How does a binder cover a patch where greasy and aromatic side chains lie among glutamates, which are costly to pull out of water? That is the chemical problem at this largely helical site on the HTH-type transcriptional regulator SarZ.

Target: MNKDTLDYQLYLVQREIIKKYNREFLKSYSLSYQHYLVLMVLDEYNALPVLQLGEKLAFQSGTITPIVKKMEANGLVERRRMSSDERVVEVILTEKAKKLIESLKETPLNMYMSSNLTIEEYQLLMKLSKKLTDNMTY

Starting antibody Fv: VH: QVQLVQSGAEVKKPGASVKVSCKAFGYTFDNYVIHWVRQAPGQGLEWVGWIIPKPGFRNYAQKFQGRVTMTRDTSISTAYMELSRLRSDDTAVYYCARQDTGEYYGEKIQYWGQGTMVTVSS VL: DIQMTQSPSSVSASVGDRVTIACRASQSVDDYLNWYQQRPGKAPQLLIYAASNLQSGVPSRFSGSGSGTDFTLTINSLQPEDFATYYCQQRATKTYTFGGGTKLEIK

Predicted starting complex, target first:
């Protein structure tokens, strides 16, 4: 087993990013990184069906439902049945969550600024990561 | 063709604020870093900061932390620099400039706006 | 922050002369160094990027060399339009730094 591979390095990078978010940016708000990701997606769309939210985050359906239930219990989201199709459950941001999102809007910049990446390296990494992901999903 | 067009000259009193605009033409605004660089009369170039329009990341020279705010409006391809609590030594020509993205041969600041003279006097 | 020191601060030279301008960084910037020319009343123009690469449209009498901390801009056979101020600029970090400039004047 060779750990000097791109796959393993990306895994390590993801783990270290999550730990840093939890330790330095999210702890004071009592948020996990998964809750943060849900807030980030809903900030763009305001409301989404639960299954579509899970798809946007590349989660399996069994993963997203417990997360949403916990966030609803914490007053961050509401679940409602769509008026156009009562079989579909939507997830909607609360006013509490919208205020919290405003407090967290600079967090990705702070994460980048704490790294050793130059602007050139950041832009290249973004481009290459997208290239890698696009080839995997088709 | 790539072009950056800045707002007109400003005359301000000490303690006021100024907001300089930089409208981009001829390229996809979201994809390129915008730098702000100033030059006091008879002096050298001084980097003020940069903004990456998407996702809106900004960084400022330490000298300007707390006094400068860089923003953008992607719907009109325009970057802004606001400098507050102006002093007479803020009198300068302020340039916006676009950084080219180079995959192999390095980043460079190729395209400069025409400059905006900001004069701070009583 | 990385400090950039240019020398000399000014140079007096004649058309046809060869001129060299030095730039020193307080720590390594690898080859992430650019050179700009600025004529009076004009915005700066890029001459050299990544230490030694000539920007398109710049005359071949301009050349750049160096890496790490010590860099040189050379102008062979000065022309009347070369009398301007020259700046080095590092881009190796998230903060950018210009050198103090070198004013090239006609003798």
């Amino acid at each position: 087993m060779n750990k000097d591979t791109l796959d393993y390095q990306l895994y390590l990078v993801q783990r270290e990013i999550i730990k840093k978010y939890n330790r330095e940016f999210l702890k004071s708000y009592s948020l996990s990184y998964q809750h943060y990701l849900v807030l980030m997606v809903l900030d763009e769309y305001n409301a989404l069906p639960v299954l579509q939210l899970g798809e946007k985050l590349a989660f399996q359906s069994g993963t997203i439902t417990p997360i949403v239930k916990k966030m609803e219990a914490n007053g961050l989201v509401e679940r409602r049945r769509m008026s156009s199709d009562e079989r579909v459950v939507e997830v909607i941001l609360t006013e509490k969550a919208k205020k919290l999102i405003e407090s967290l809007k600079e967090t990705p910049l702070n994460m980048y600024m704490s790294s050793n990446l130059t602007i050139e390296e950041y832009q290249l990494l973004m481009k290459l990561s997208k290239k890698l992901t696009d080839n995997m999903t088709y | 063709q790539v072009q950056l067009v800045q707002s007109g000259a400003e005359v301000k009193k000490p303690g006021a604020s100024v907001k300089v605009s930089c409208k981009a033409f001829g390229y996809t605004f979201d994809n390129y870093v915008i730098h702000w660089v100033r030059q006091a009369p008879g002096q050298g170039l001084e980097w003020v900061g940069w903004i990456i329009p998407k996702p809106g990341f900004r960084n400022y020279a330490q000298k300007f932390q707390g006094r400068v705010t860089m923003t953008r409006d992607t719907s009109i391809s325009t970057a802004y620099m606001e400098l507050s609590r102006l002093r007479s030594d803020d009198t300068a020509v302020y340039y916006c400039a676009r950084q080219d993205t180079g995959e192999y041969y390095g980043e460079k600041i190729q395209y400069w706006g025409q400059g905006t003279m900001v004069t701070v006097s009583s | 922050d990385i400090q950039m020191t240019q020398s000399p601060s000014s140079v007096s030279a004649s058309v046809g002369d060869r001129v060299t301008i030095a730039c020193r960084a307080s720590q390594s910037v690898d080859d992430y160094l650019n050179w700009y020319q600025q004529r009076p009343g004009k915005a700066p123009q890029l001459l050299i990027y990544a230490a030694s690469n000539l920007q398109s449209g710049v005359p071949s009498r301009f050349s750049g060399s160096g890496s790490g901390t010590d860099f040189t801009l050379t102008i062979n056979s000065l022309q009347p339009e070369d009398f301007a101020t020259y700046y080095c600029q590092q881009r190796a970090t998230k903060t950018y730094t210009f050198g103090g400039g070198t004013k090239l004047e006609i003798k």

All structures and outcomes here are computed predictions, and experiments might disagree. H: and L: mark the binder's heavy and light chains, each numbered sequentially; unprefixed residues are the target's. Each design makes swaps in the template, the best design so far.

Problem: What is the net effect of H:Q99R + L:Y32F + L:R91Y?

Solution: A large predicted loss in binding. In the template, L:R91 forms a salt bridge with E120, H:Q99 grazes I119 and Q123, and L:Y32 has no lasting contact. The variant cannot be placed reliably, so the cause stays open.

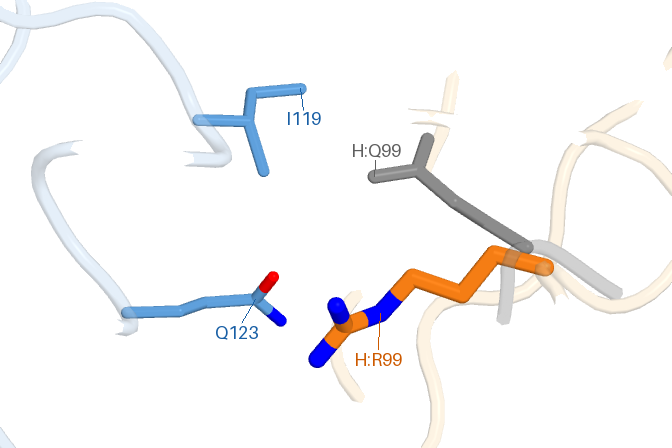
H:Q99R near I119 and Q123, overlaid on the template's pose, with the old side chain gray, the new orange and target residues blue. Dashes in these pictures mark polar contacts in a single prediction; the discussion ignores those that don't recur across predictions.

Problem: What's the verdict on H:F57Y?

Solution: Unfavourable, with much weaker predicted binding. H:F57, in CDR-H2, nestles against P108, L109, Y112 and Y122. With tyrosine, no dependable binding arrangement emerges, suggesting that this hydrophobic nook cannot accommodate an added hydroxyl.

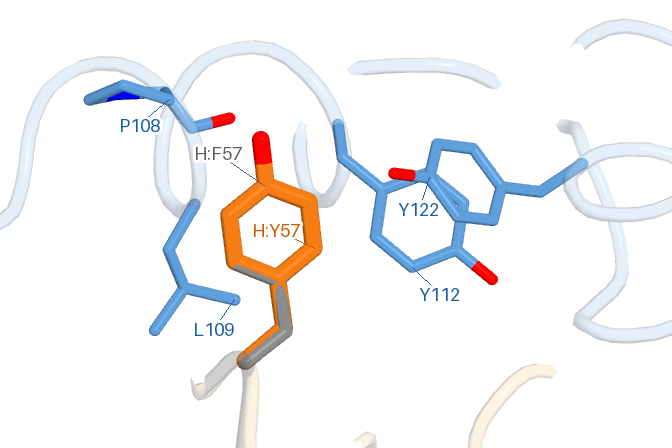
H:F57Y beside P108, L109, Y112 and Y122.

Problem: Does the L:Y32R variant still hold onto the target as well?

Solution: Yes, and it is predicted to hold better. Where the CDR-L1 tyrosine has no steady partner, the long, positive arginine forms a salt bridge with E121, the likely source of the gain. This becomes the template.

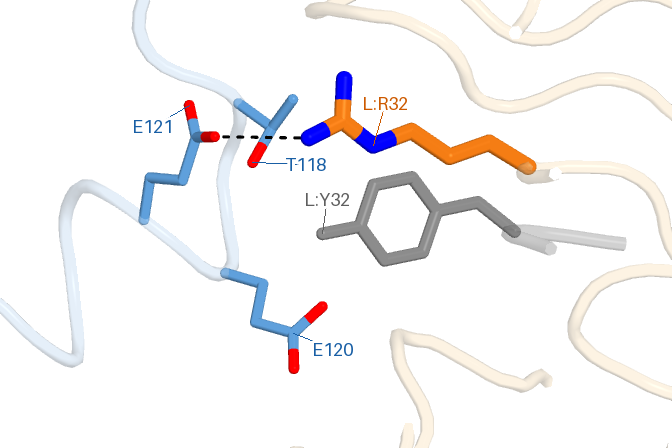
L:Y32R near T118, E120 and E121.

Problem: How does H:P55K + L:Y96S stack up against the template?

Solution: Far behind in predicted binding. H:P55 brushes Y122 and L:Y96 rests on I119, whereas the variant's position is uncertain. Losing either proline's rigidity or tyrosine's bulk could be responsible.

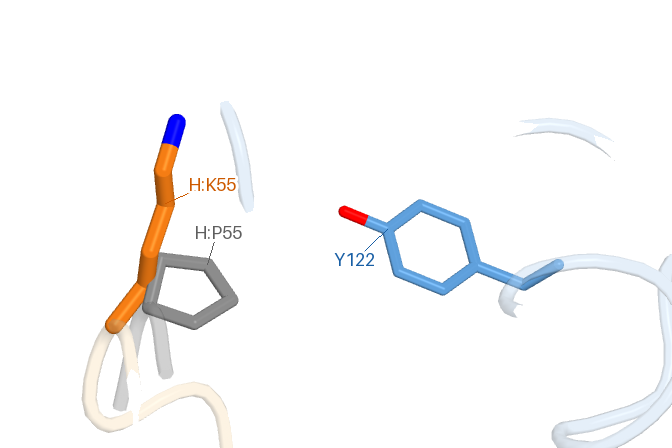
H:P55K near Y122, overlaid on the template's pose.

Problem: In short, what is the expected effect of H:R58K + H:T101N + L:K94I?

Solution: It is expected to diminish binding greatly. In the template, H:R58 pairs with E106, H:T101 skims Q123, and L:K94 lies against Y112 and M113 while hydrogen bonding to the S115 and L117 backbone. Isoleucine's side chain cannot make such bonds, but with combined swaps and no trustworthy structure, it is only a suspect.

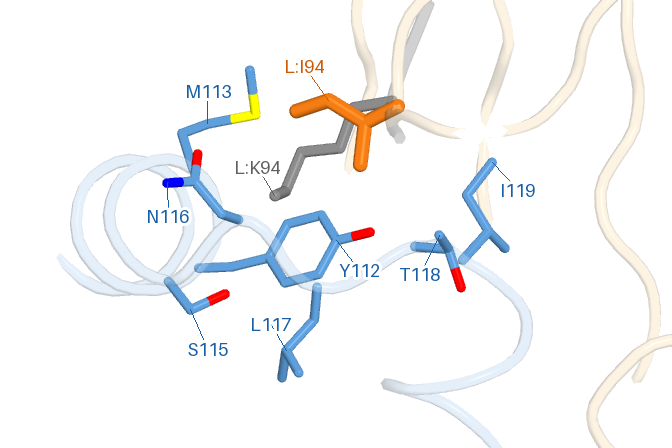
L:K94I near Y112, M113 and the stretch from S115 to I119.

Problem: What's the likely effect of H:R58H + L:R91Q?

Solution: A loss in binding is predicted. H:H58 leans on L109 instead of pairing with E106, and L:Q91 gives up the E120 salt bridge without finding a partner. H:E107 also slips off I119. Disengaging from these glutamates may be the cost.

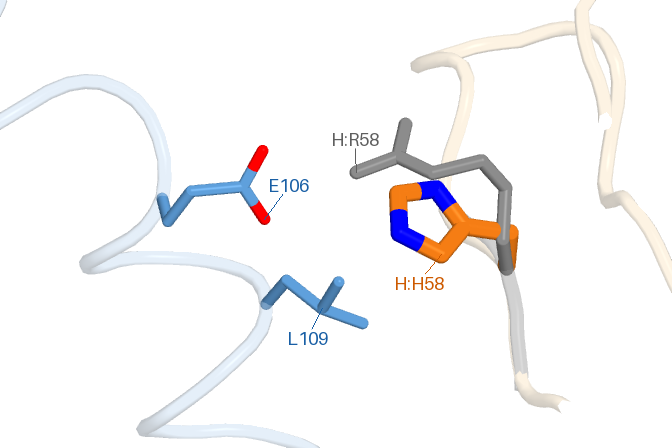
H:R58H beside E106 and L109.

Problem: What is the net effect of H:G56N + H:T101P + L:R91H?

Solution: A net gain in predicted binding, which the contacts do not explain. L:H91 trades the E120 salt bridge for a light touch on T118 and E120, H:P101 loses threonine's faint contact with Q123, and neither H:G56 nor H:N56 engages the target steadily. H:G106 and H:E107 also lose hydrogen bonds to E120, and H:E107 leaves I119. All three swaps enter the template.

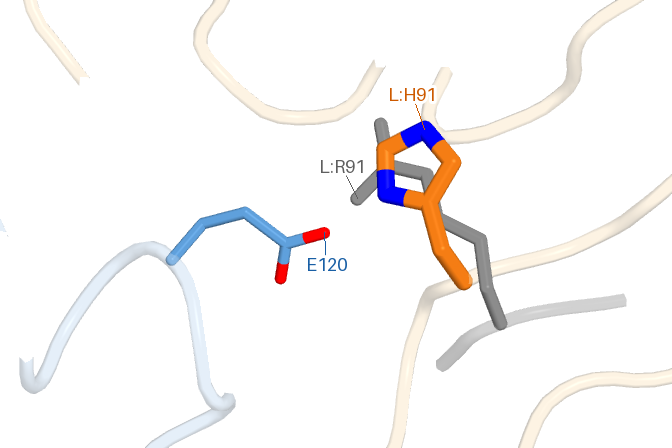
L:R91H beside E120.

Problem: What's the verdict on H:P55V + L:K94S + L:Y96E?

Solution: Unfavourable, with far weaker modelled binding and no clear placement. The swaps alter H:P55 near Y122, shorten L:K94 where it reaches the target's loop backbone, and replace the ring against I119 with an acid. That new charge might also be repelled by E120.

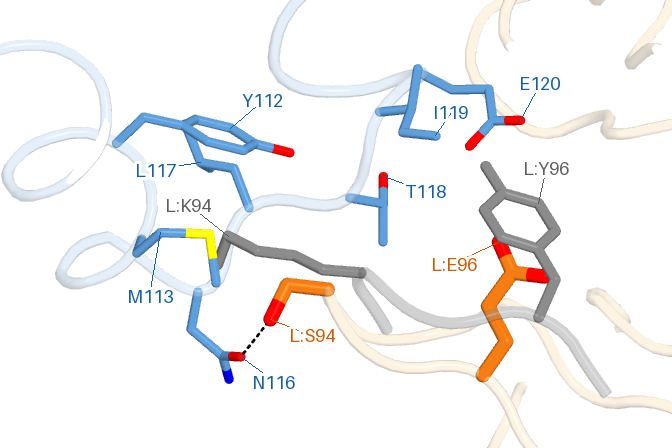
L:K94S + L:Y96E near Y112, M113 and the stretch from N116 to E120.

Problem: Does H:V33R + H:W50D + L:H91L hold on as well as the template?

Solution: No, it is predicted to hold far less well. H:W50 covers Y112 and I119, H:V33 grazes I119 and Q123, and L:H91 skims T118 and E120. The variant's contacts are unresolved, but charges probably suit the hydrophobic surface around I119 poorly.

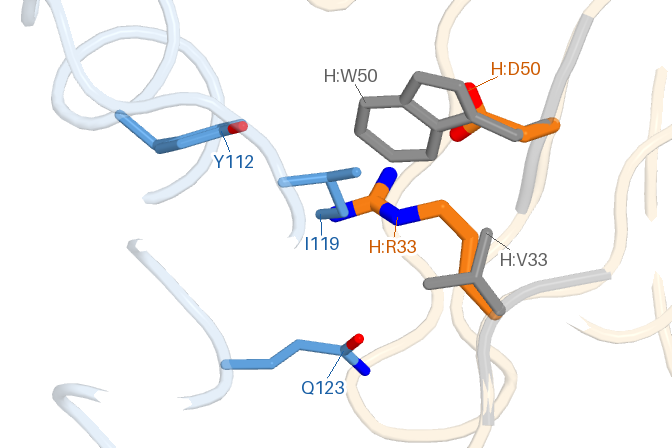
H:V33R + H:W50D near Y112, I119 and Q123, overlaid on the template's pose.

Problem: How does H:Y104I stack up against the template?

Solution: Roughly level in predicted binding. Isoleucine settles against L124, where the CDR-H3 tyrosine makes no lasting contact. The extra hydrophobic touch apparently adds little, and the swap is not kept.

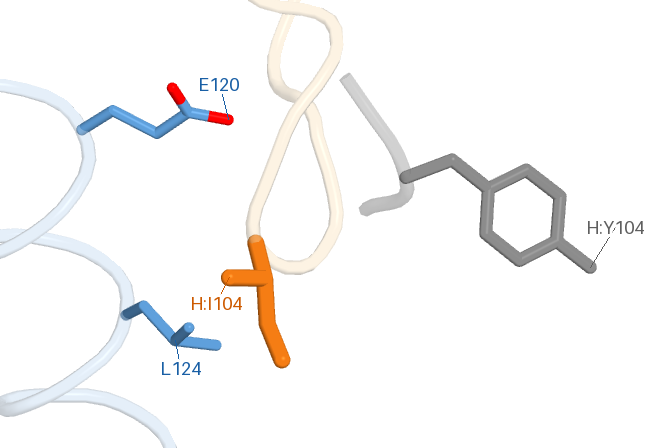
H:Y104I near E120 and L124, with the template overlaid on the new pose.

Problem: Briefly, what should we expect from H:R58A + H:E103Y + L:Y96K?

Solution: Binding is expected to fall sharply. Alanine cannot keep H:R58's salt bridge with E106, and lysine puts a charge where L:Y96 meets I119; H:E103 has no steady contact to lose. Without a credible model of the complex, blame cannot be assigned.

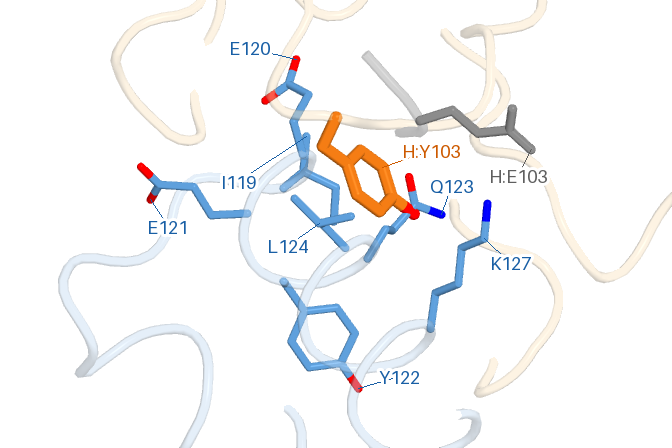
H:E103Y near I119 through L124 and K127, overlaid on the template's pose.

Problem: What's the likely effect of H:I52L + H:R58Y?

Solution: A gain in binding is predicted. H:L52 fits against I119 and Q123, where isoleucine only grazes Q123. H:Y58 replaces the E106 salt bridge with a hydrogen bond and lays its ring on L109. Better packing from either swap may outweigh L:Y96 losing contact with I119. Both join the template.

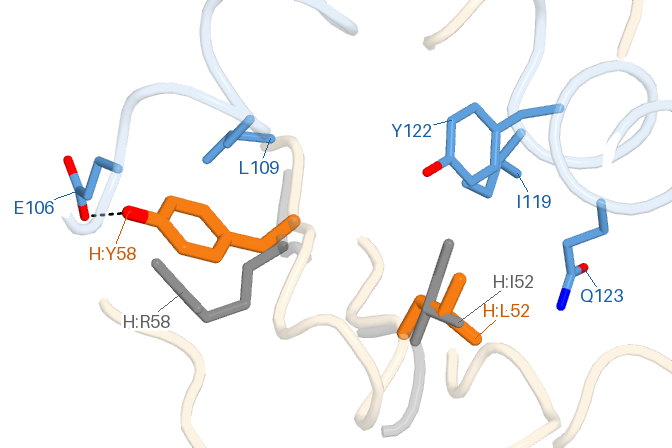
H:I52L + H:R58Y with E106, L109, I119, Y122 and Q123.

Problem: What is the net effect of H:W50Y + H:Y58S + L:T93Y?

Solution: A large net loss in computed binding. H:Y50 stays on I119 but hydrogen bonds to Y112 instead of packing against it. H:S58 abandons E106 and L109, merely brushing M113, while L:Y93 skims T118 as threonine does. New hydrogen bonds from H:Q99 to Q123 and from L:K94 to the Y112 backbone seem unable to offset the lost aromatic packing.

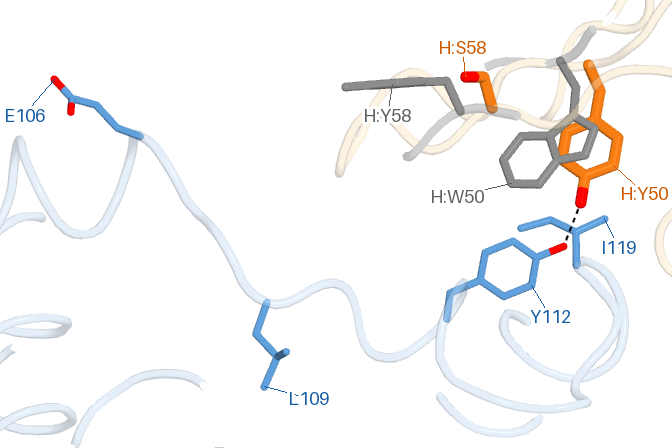
H:W50Y + H:Y58S near E106, L109, Y112 and I119.

Problem: What's the verdict on H:N59D + L:R32Y?

Solution: Unfavourable, with much weaker predicted binding. Restoring L:Y32 removes the E121 salt bridge. H:D59 keeps asparagine's contact with M113 but brings negative charge to an acidic site. L:K94 also shifts from Y112 and the S115 and L117 backbone to N116 and the M113 backbone. Any of these changes could contribute.

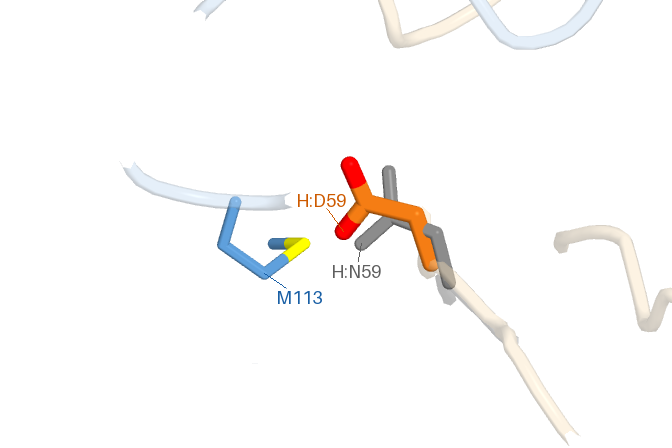
H:N59D beside M113.

The best design overall carries H:I52L + H:G56N + H:R58Y + H:T101P + L:Y32R + L:R91H. It is predicted to bind far better than the start, with moderate confidence in the modelled interface.

Final Fv: VH: QVQLVQSGAEVKKPGASVKVSCKAFGYTFDNYVIHWVRQAPGQGLEWVGWILPKPNFYNYAQKFQGRVTMTRDTSISTAYMELSRLRSDDTAVYYCARQDPGEYYGEKIQYWGQGTMVTVSS VL: DIQMTQSPSSVSASVGDRVTIACRASQSVDDRLNWYQQRPGKAPQLLIYAASNLQSGVPSRFSGSGSGTDFTLTINSLQPEDFATYYCQQHATKTYTFGGGTKLEIK

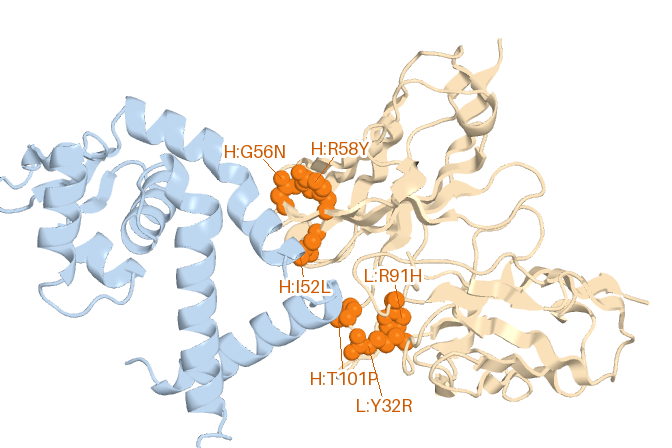
The final complex, with the target pale blue, the binder pale orange and side chains that differ from the start as orange spheres.

What does SarZ want from a binder? The predictions favour a hydrophobic core: H:F57 against P108, L109, Y112 and Y122, H:W50 across Y112 and I119, and aliphatic H:V33 and H:L52 on I119. Around it they favour partners for the glutamates: positive L:R32 for E121, and hydrogen bonding from H:Y58 to E106 and, in the final model, L:H91 to E120. Long L:K94 ties in the loop backbone.

Single swaps support choosing arginine at L:32 and avoiding tyrosine at H:57. Less directly, combined swaps argue against shrinking H:W50 or H:Y58, replacing L:K94, H:P55 or L:Y96, and adding charge around I119.